# Reshaping a minibinder for the flagellar chaperone FliS

The target is FliS, a flagellar secretion chaperone from Gammaproteobacteria: MTTNQTMTSDVKAPILQEYNRNPDTESKLADNPSKTILLLLQGVVDKGNLAKVCHQSNALVEKGFHLGRMTTILDALRDRLSMSENTPLAYDLDELYRYADKSIQEAVFEKDCFYLDSAIEILTEVRDAWLEMMHQTGQLADNG

The starting design is an 80-residue minibinder: METPRERVERFERESEELLERLARIAAGNERKRRLLPEVKPVFRRLMRAARRLIIADEESRREYLLFLIPLRDRLARRFR

Here is the predicted structure of the unmutated complex.
């Protein structure tokens, strides 16, 4: 029966890590626009994974908070696209983000995790492809 | 040797061939049949996006394809 005490501690650690994420640290990384997009993509995937844990634990209010956070991050990603509106990549990412947002809306009431998984998977693959592109173009330099 | 238009058209052709192969694989798996309608529009949007690269400068086109090709391949892995 020590499991309840341990589980409470273990479950809170990922959530506290997200809450303790320092916006000032991310602001320093925002001097590199490609890294800023990577951090936003990482954040939306993290919130999706938290929403899935909440769904599986039947913590539906907390699931809703994480889904709402995903939408806020997607809005931020789309706002940055309008700042770069003449690039082909920016335009196409907006369509991907709109599709992910639609999947998040469908996930609100779903009994299984089909739409939530779809959003997480698409955003994960976007993040990983973005990271690979940054690596191959030298945008991940330590001092960069 | 390959012109920018030829490279983009090759990317589009390879992507359509991949979608057709994924459709065959998905037909044999019920979960994947549910996923294919969600993924197919994404691939089609990416193919439309690539056509804009025909008039882009060489650096932008190279960078974008370095993103698009792995994204296409990663999304396709969901169906393996």
């Amino acid at each position: 029966m020590t499991t309840n005490q341990t589980m409470t501690s273990d479950v809170k650690a990922p959530i506290l890590q997200e809450y303790n994420r320092n916006p000032d640290t991310e602001s320093k990384l925002a001097d590199n626009p490609s890294k800023t997009i990577l951090l936003l993509l990482q954040g939306v995937v993290d919130k999706g994974n938290l929403a899935k844990v909440c769904h599986q634990s039947n913590a539906l209010v907390e699931k809703g908070f994480h889904l709402g956070r995903m939408t806020t991050i997607l809005d931020a990603l789309r706002d940055r696209l309008s700042m770069s509106e003449n690039t082909p990549l920016a335009y196409d990412l907006d369509e991907l983000y709109r599709y992910a947002d639609k999947s998040i809306q469908e996930a609100v009431f779903e009994k299984d995790c089909f739409y939530l998984d779809s959003a997480i998977e698409i955003l994960t693959e976007v993040r990983d492809a973005w990271l690979e592109m940054m690596h191959q173009t030298g945008q991940l330099a330590d001092n960069g | 040797m390959e012109t920018p238009r030829e490279r983009v058209e090759r990317f589009e052709r390879e992507s359509e061939e991949l979608l057709e192969r994924l459709a065959r694989i998905a037909a044999g798996n019920e979960r994947k049949r549910r996923l294919l309608p969600e993924v197919k529009p994404v691939f089609r949007r990416l193919m439309r996006a690539a056509r804009r690269l025909i008039i882009a400068d060489e650096e932008s086109r190279r960078e974008y394809l370095l993103f698009l090709i792995p994204l296409r391949d990663r999304l396709a892995r969901r169906f393996r």

The binder's second and third helices lie against a mostly helical face of FliS. The target offers a hydrophobic patch (Leu89, Leu93, Leu96, Val126, Ala129, Trp130, Met133), bordered by acidic Asp92, Glu95, Glu125 and Asp128, with aromatic Tyr99 and Phe114 toward one end.

All structures and binding outcomes here come from computation, and none from measurement. Each candidate is compared with the baseline, the best design so far. Changes are always to the binder, and any residue numbered above 80 belongs to FliS.

## Arg52→Glu + Glu63→Asp + Phe67→Tyr

This candidate is expected to be a much weaker binder, and it has no reliable docked structure. Glu52 would put a negative charge where arginine paired with the target's Asp92, while Tyr67 would bring a hydroxyl into the hydrophobic patch. Asp63 also shortens the side chain that hydrogen-bonded to Gln139. Any of these could contribute.

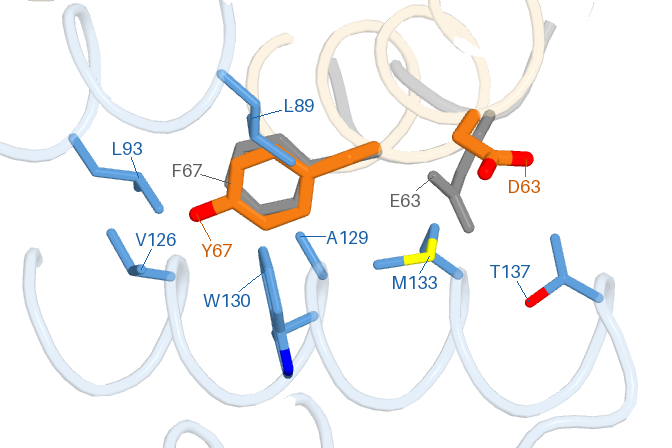
Phe67→Tyr and Glu63→Asp laid onto the earlier pose near Leu93, Trp130 and Met133, with old side chains gray, new ones orange and target residues blue. The close-ups each come from a single predicted structure, whose polar contacts are dashed; some don't hold up in repeat predictions, and the text doesn't count them.

## Glu17→Ala + Arg78→Leu

The modelled interface improves greatly, and this becomes the baseline. Binder position 17 has no consistent contact with FliS before or after, and Leu78 rests against the target's Glu121 as arginine did. Leucine may suit the nonpolar stem of that glutamate, but the contacts do not explain so large a gain.

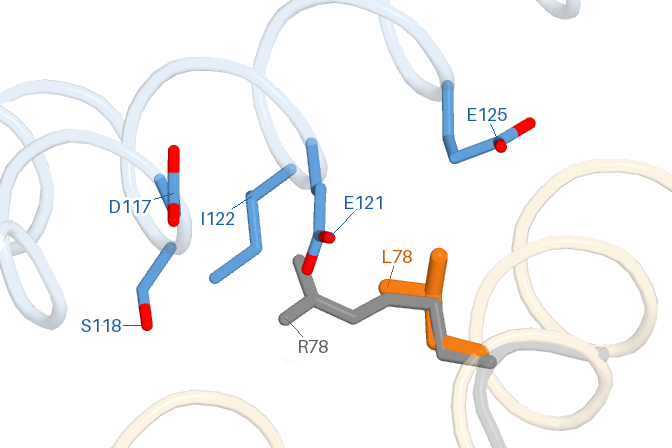
Arg78→Leu near the target's Glu121, Ile122 and Glu125.

## Arg52→His + Tyr64→His + Arg74→Ile

These changes are predicted to destabilize the complex severely, leaving its geometry uncertain. In the baseline, Arg74 forms salt bridges with the target's Glu125 and Asp128, which isoleucine cannot replace. The candidate also gives up Arg52, partner to Asp92, and Tyr64, which hydrogen-bonded to the backbone of Pro88 and Leu89.

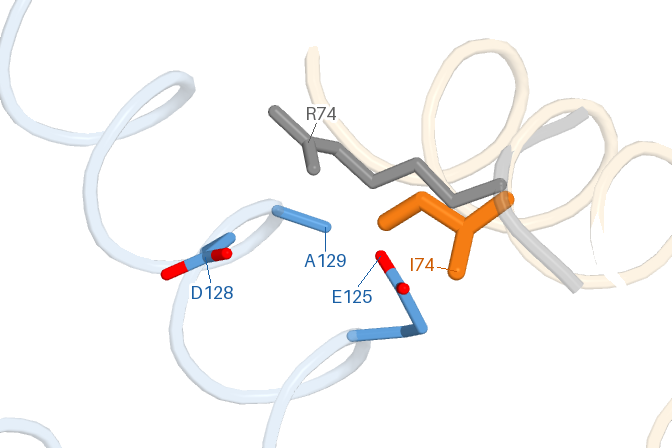
Arg74→Ile laid onto the earlier pose beside the target's Glu125 and Asp128.

## Arg52→Ile + Glu63→Ser + Arg74→Glu

A far weaker binder is expected, with no dependable placement on FliS. Ile52 cannot pair with the target's Asp92, and Glu74 would face Glu125 and Asp128 with a like charge, so repulsion is plausible. Ser63 has less reach toward Thr137.

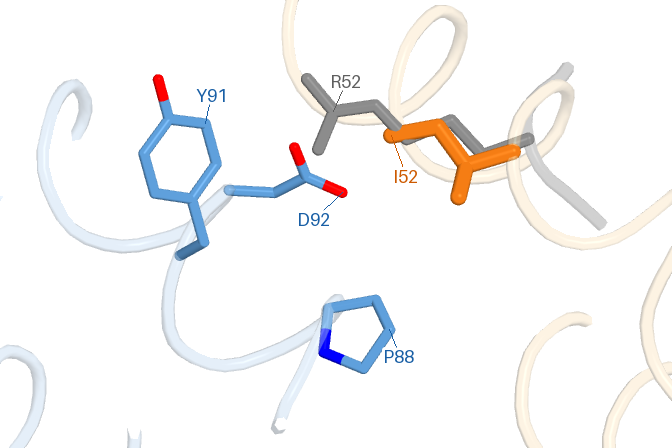
Arg52→Ile laid onto the earlier pose near the target's Tyr91 and Asp92.

## Arg62→Met + Leu66→Arg

This pair is expected to hurt. Arg62 only grazed the target's Gln136 and Thr137, and methionine makes no lasting contact. Arg66 meets Gln136 as leucine did but gains no salt bridge, so its charge may be a poor trade for a nonpolar side chain.

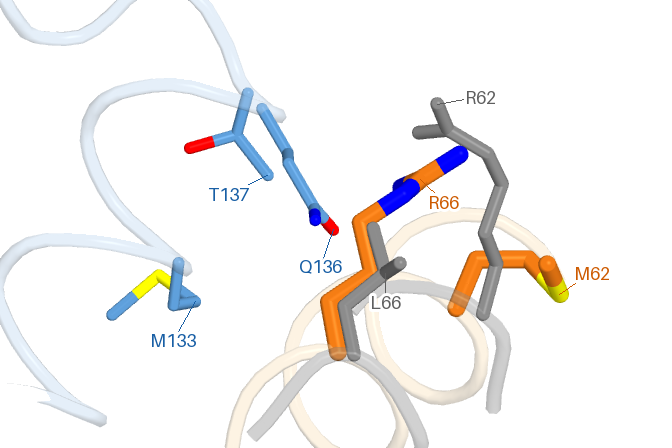
Leu66→Arg and Arg62→Met near the target's Met133, Gln136 and Thr137.

## Ala49→Lys + Tyr64→Thr + Leu75→Trp

The modelled interface deteriorates. Lys49 gains a salt bridge to the target's Asp92, but the binder's Arg52 loses its own. Thr64 still touches Leu89 without tyrosine's backbone hydrogen bonds or its contact with Pro88. Trp75 meets Leu96 instead of Ile122 and Glu125. The new contacts apparently fail to repay the old ones.

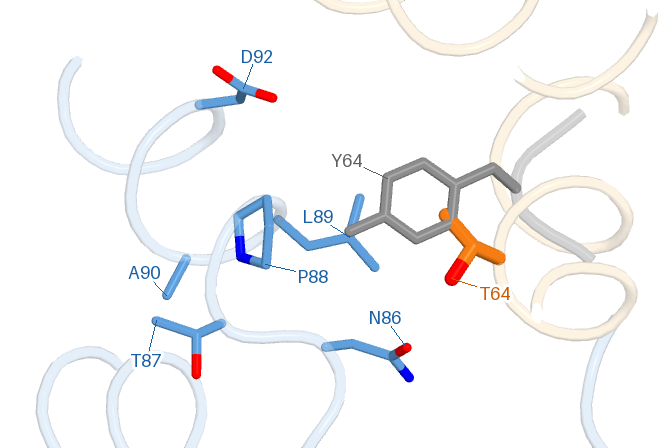
Tyr64→Thr beside the target's Pro88 and Leu89.

## Leu35→Phe + Arg45→Ile + Arg48→Lys

This candidate is predicted to stabilize the complex and takes over as the baseline. Ile45 gives up arginine's salt bridge to the target's Asp92 but reaches hydrophobic Leu96. Lys48 pairs with Glu95, where Arg48 had no regular partner, and Phe35 settles against Ser118, which leucine only brushed. The helix may benefit from a division of labor, with one residue packing and another pairing charges.

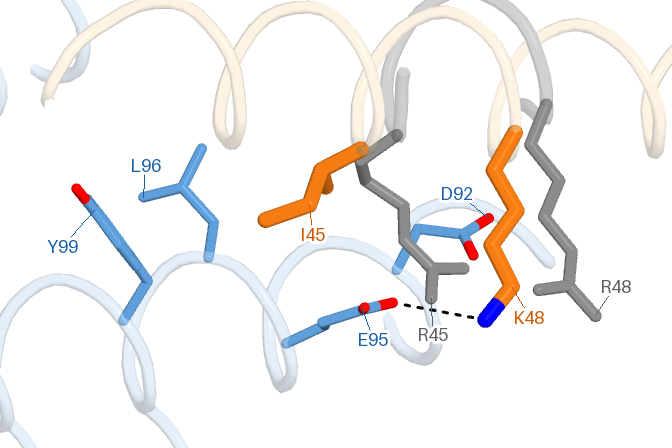
Arg45→Ile and Arg48→Lys near the target's Asp92, Glu95 and Leu96.

## Glu38→Ala + Arg52→His + Pro70→Ala

The result is expected to be a stronger binder, so all three changes carry forward. Ala38 keeps the backbone hydrogen bond to the target's Tyr99 while shedding glutamate's side-chain contacts. His52 holds Asp92 through a hydrogen bond instead of a salt bridge. Ala70 sits against Ala129 and Glu132, which proline scarcely reached, and removing a proline may also steady the helix.

His52 appeared in an earlier losing candidate too, which suggests that the changes at 64 and 74 were the trouble there.

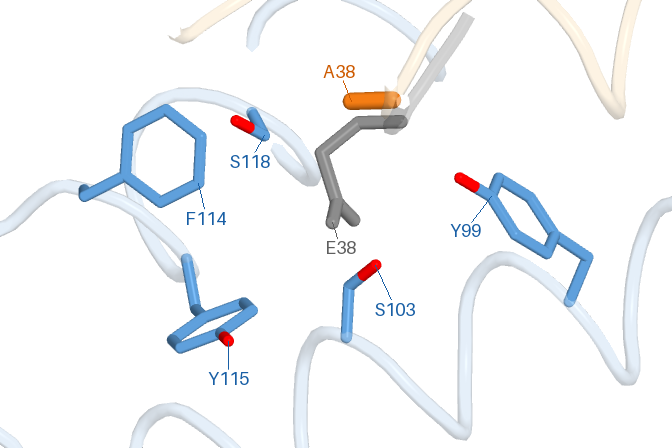
Glu38→Ala near the target's Tyr99, Ser103 and Phe114.

## Val42→Ile + Ser60→Arg + Tyr64→Trp

Here the modelled interface deteriorates sharply. Ile42 loses valine's contact with the target's Tyr99, and Arg60 leaves Pro88 to skim Glu85. Trp64 reaches Leu93 but also leaves Pro88, while the binder's Ala49 and Leu68 come away from Leu89. The extra bulk may disturb the fit around this target loop.

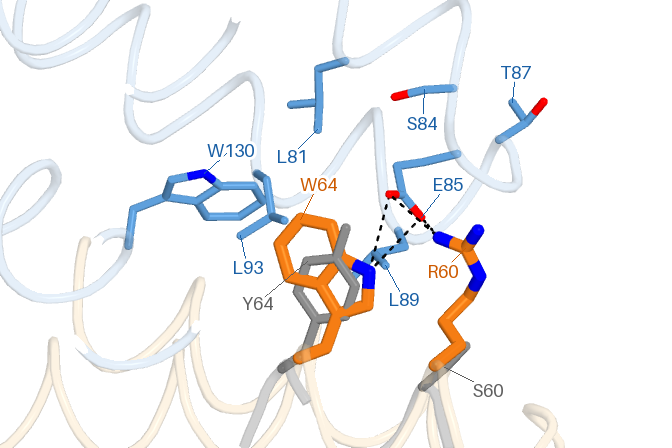
Tyr64→Trp and Ser60→Arg near the target's Glu85, Leu89 and Trp130.

## Leu18→Thr + Ile55→Asp + Leu66→Ile

Predicted binding is essentially unchanged, and the baseline stays. Binder positions 18 and 55 have no sustained contact with FliS in either form. Ile66 lies against the target's Met133 and Gln136 just as leucine did, consistent with either nonpolar side chain serving here.

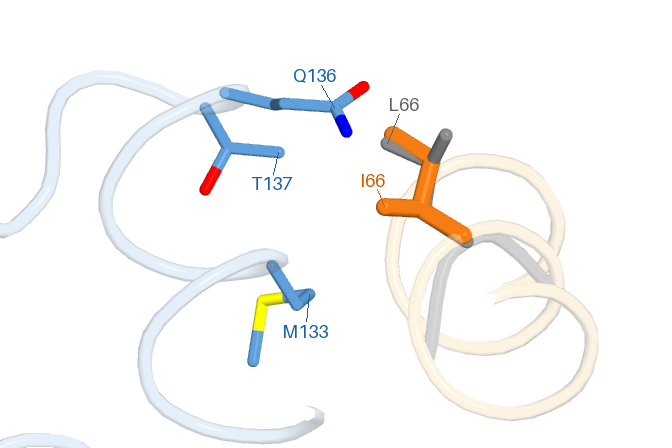
Leu66→Ile beside the target's Met133 and Gln136.

## Ile45→Tyr + Arg74→His

These changes are expected to hurt badly. Tyr45 no longer touches the target's Leu96. His74 hydrogen-bonds to Glu125 and Glu132, but the salt bridges to Glu125 and Asp128 are gone. A shorter, mostly neutral side chain is probably a poor match for that acidic cluster.

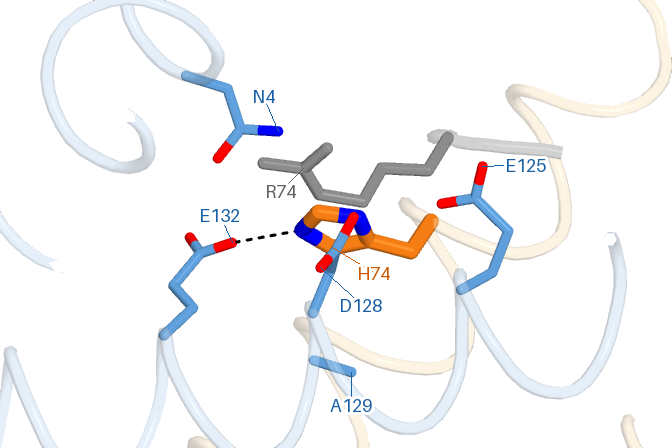
Arg74→His among the target's Glu125, Asp128 and Glu132.

## Ile45→Tyr + Ala49→Asn + Leu71→Tyr

The candidate is predicted to destabilize the complex heavily, and no trustworthy arrangement emerges. In the baseline, Ile45 lies against the target's Leu96, Ala49 against Leu89, and Leu71 against Val126 and Ala129. Each replacement is larger and more polar, so crowding is a reasonable guess.

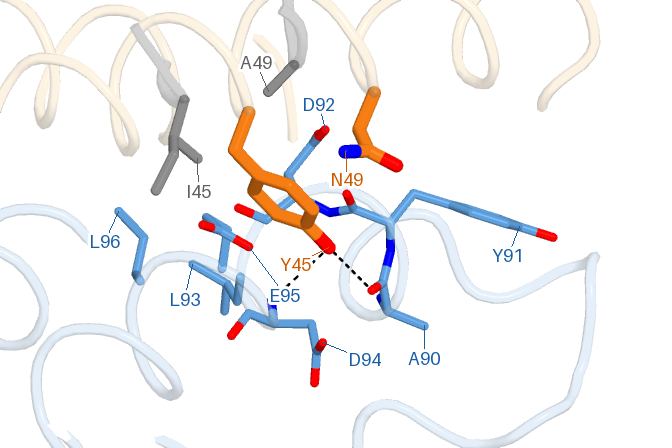
Ile45→Tyr and Ala49→Asn near the target's Asp92, Glu95 and Leu96.

## Arg34→Trp + Ala49→Lys

Expected binding falls steeply. Trp34 contacts the target's Phe114 and Tyr115 but forfeits arginine's salt bridge to Asp112. Lys49 again pairs with Asp92, and again binder position 52 loses its bond to that residue, suggesting competition for the same partner.

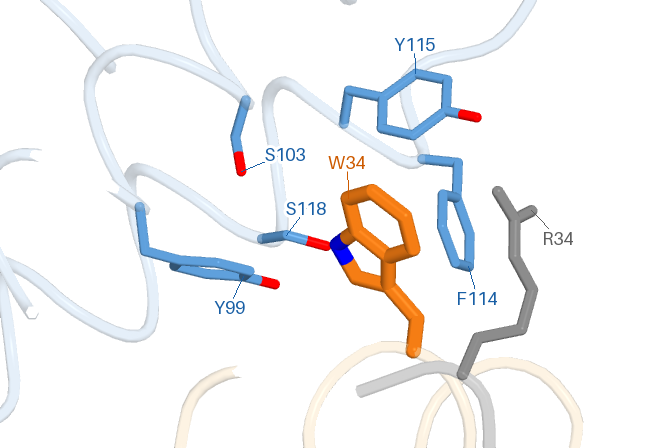
Arg34→Trp near the target's Phe114 and Tyr115, with the old binder laid onto the new pose.

## Arg34→Met + Pro37→Lys + Ile45→Pro

The modelled interface becomes much worse. Met34 loses the target's Asp112 and Phe114, and Lys37 finds no partner. Pro45 retains only Asp92, and a proline here could distort the helix. The binder's Ala38 and Pro41 also lose their hold on Tyr99.

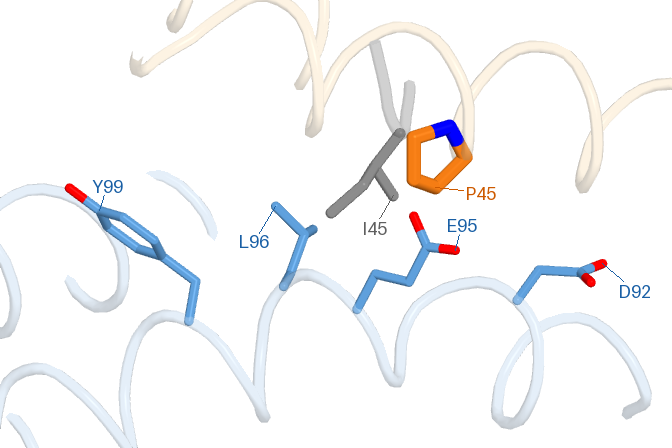
Ile45→Pro near the target's Asp92, Glu95 and Leu96.

## Ile45→Phe + Arg62→Thr + Phe67→Trp

This is expected to be a far weaker binder, whose position on FliS is unresolved. Phe67 nestled among the target's Leu93, Val126, Ala129, Trp130 and Met133, where tryptophan may not fit. Phe45 adds another bulky ring, while Thr62 replaces a residue that was only marginally in contact.

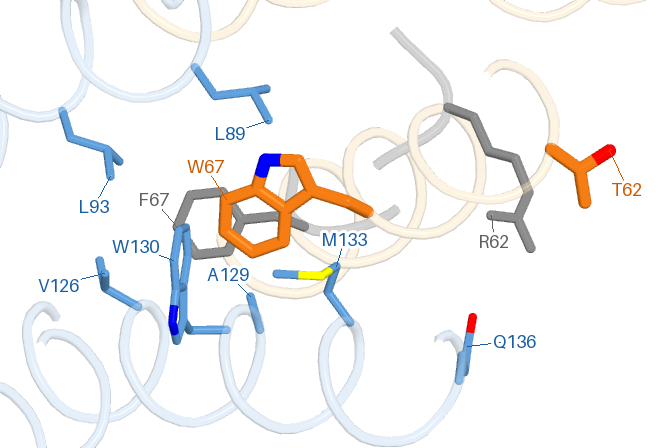
Phe67→Trp and Arg62→Thr near the target's Trp130, Met133 and Gln136.

## Ala49→Phe + Glu63→Leu + Leu71→Val

The prediction is a less stable complex. Phe49 reaches the target's Leu93, but Leu63 cannot keep glutamate's hydrogen bond to Gln139, and the shorter Val71 loses Glu125. The binder's Val42, Tyr64 and Leu68 also shed contacts, perhaps because the new ring shifts the helices.

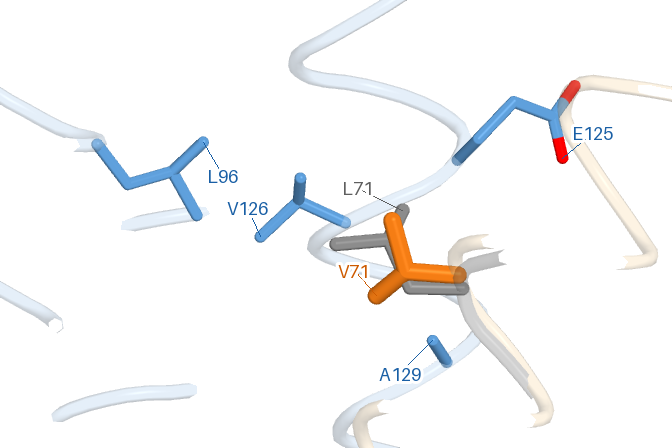
Leu71→Val near the target's Glu125, Val126 and Ala129.

## Arg34→Ala + Tyr64→His + Arg74→Pro

A large loss of stability is predicted, with no convincing bound structure. Both arginines formed salt bridges in the baseline, Arg34 with the target's Asp112 and Arg74 with Glu125 and Asp128. Pro74 may also bend its helix, and His64 offers a smaller ring to Pro88, Leu89 and Trp130.

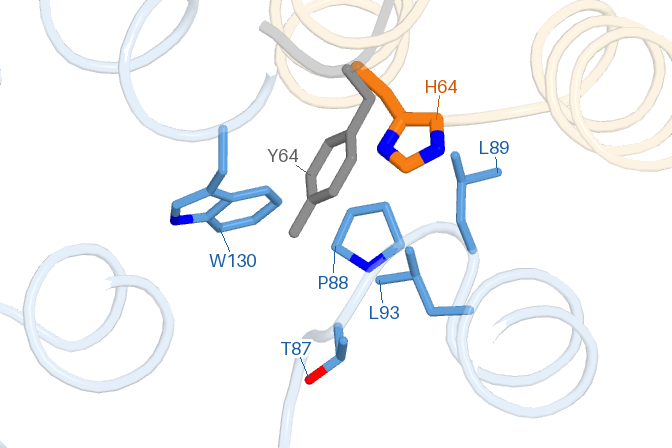
Tyr64→His laid onto the earlier pose near the target's Pro88, Leu89 and Trp130.

## Arg34→Glu + Ala49→Ser + Leu78→Phe

This combination is expected to hurt substantially. Glu34 still touches the target's Phe114, but reversing the charge removes the salt bridge to Asp112. Ser49 hydrogen-bonds to Asp92 while losing Leu89, and Phe78 leaves Glu125 for a glancing contact with Glu121.

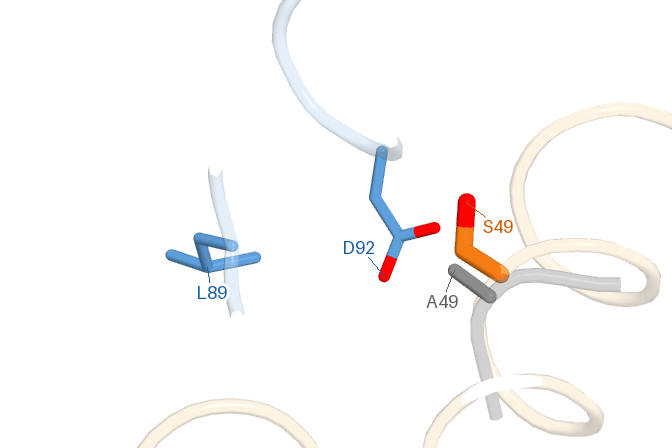
Ala49→Ser beside the target's Leu89 and Asp92.

## The final design

The best design combines Glu17→Ala, Leu35→Phe, Glu38→Ala, Arg45→Ile, Arg48→Lys, Arg52→His, Pro70→Ala and Arg78→Leu. It is expected to be a much stronger binder than the start, and its interface is modelled with confidence.

Its sequence is: METPRERVERFERESEALLERLARIAAGNERKRRFLPAVKPVFRILMKAARHLIIADEESRREYLLFLIALRDRLARLFR

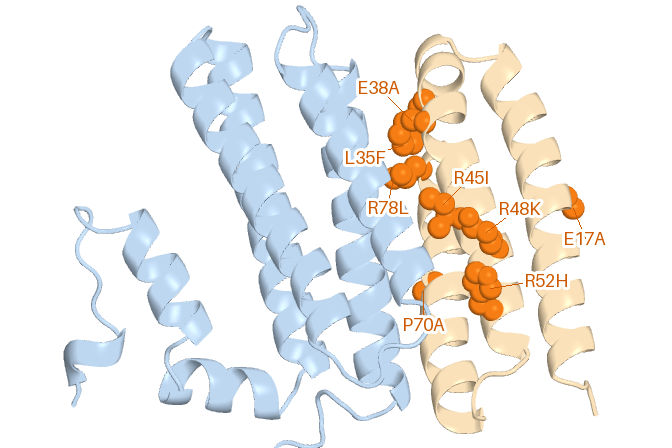
The final complex, with FliS pale blue, the binder pale orange and side chains that differ from the start as orange spheres.

## What FliS wants from a binder

The predictions favor a closely fitted nonpolar center, with the binder's Phe67 and Leu71 on the hydrophobic patch, Val42 and Ile45 on the target's Leu96, and a small Ala49 and aromatic Tyr64 at Leu89. Toward the margins, the favored design has alanine at 38 and 70, phenylalanine at 35 and leucine at 78.

Around that center, the models prefer specific partners for the target's acids: Arg34 for Asp112, Lys48 for Glu95, a hydrogen-bonding His52 for Asp92, and Arg74 for Glu125 and Asp128. The binder's Glu63 adds a hydrogen bond to Gln139.

They disfavor removing the arginine at 34 or 74, putting aromatics or proline at 45, enlarging 49 or 67, and replacing Tyr64. Because the changes always came in groups, these preferences are inferred from recurring patterns, and no single change has been shown to cause an outcome.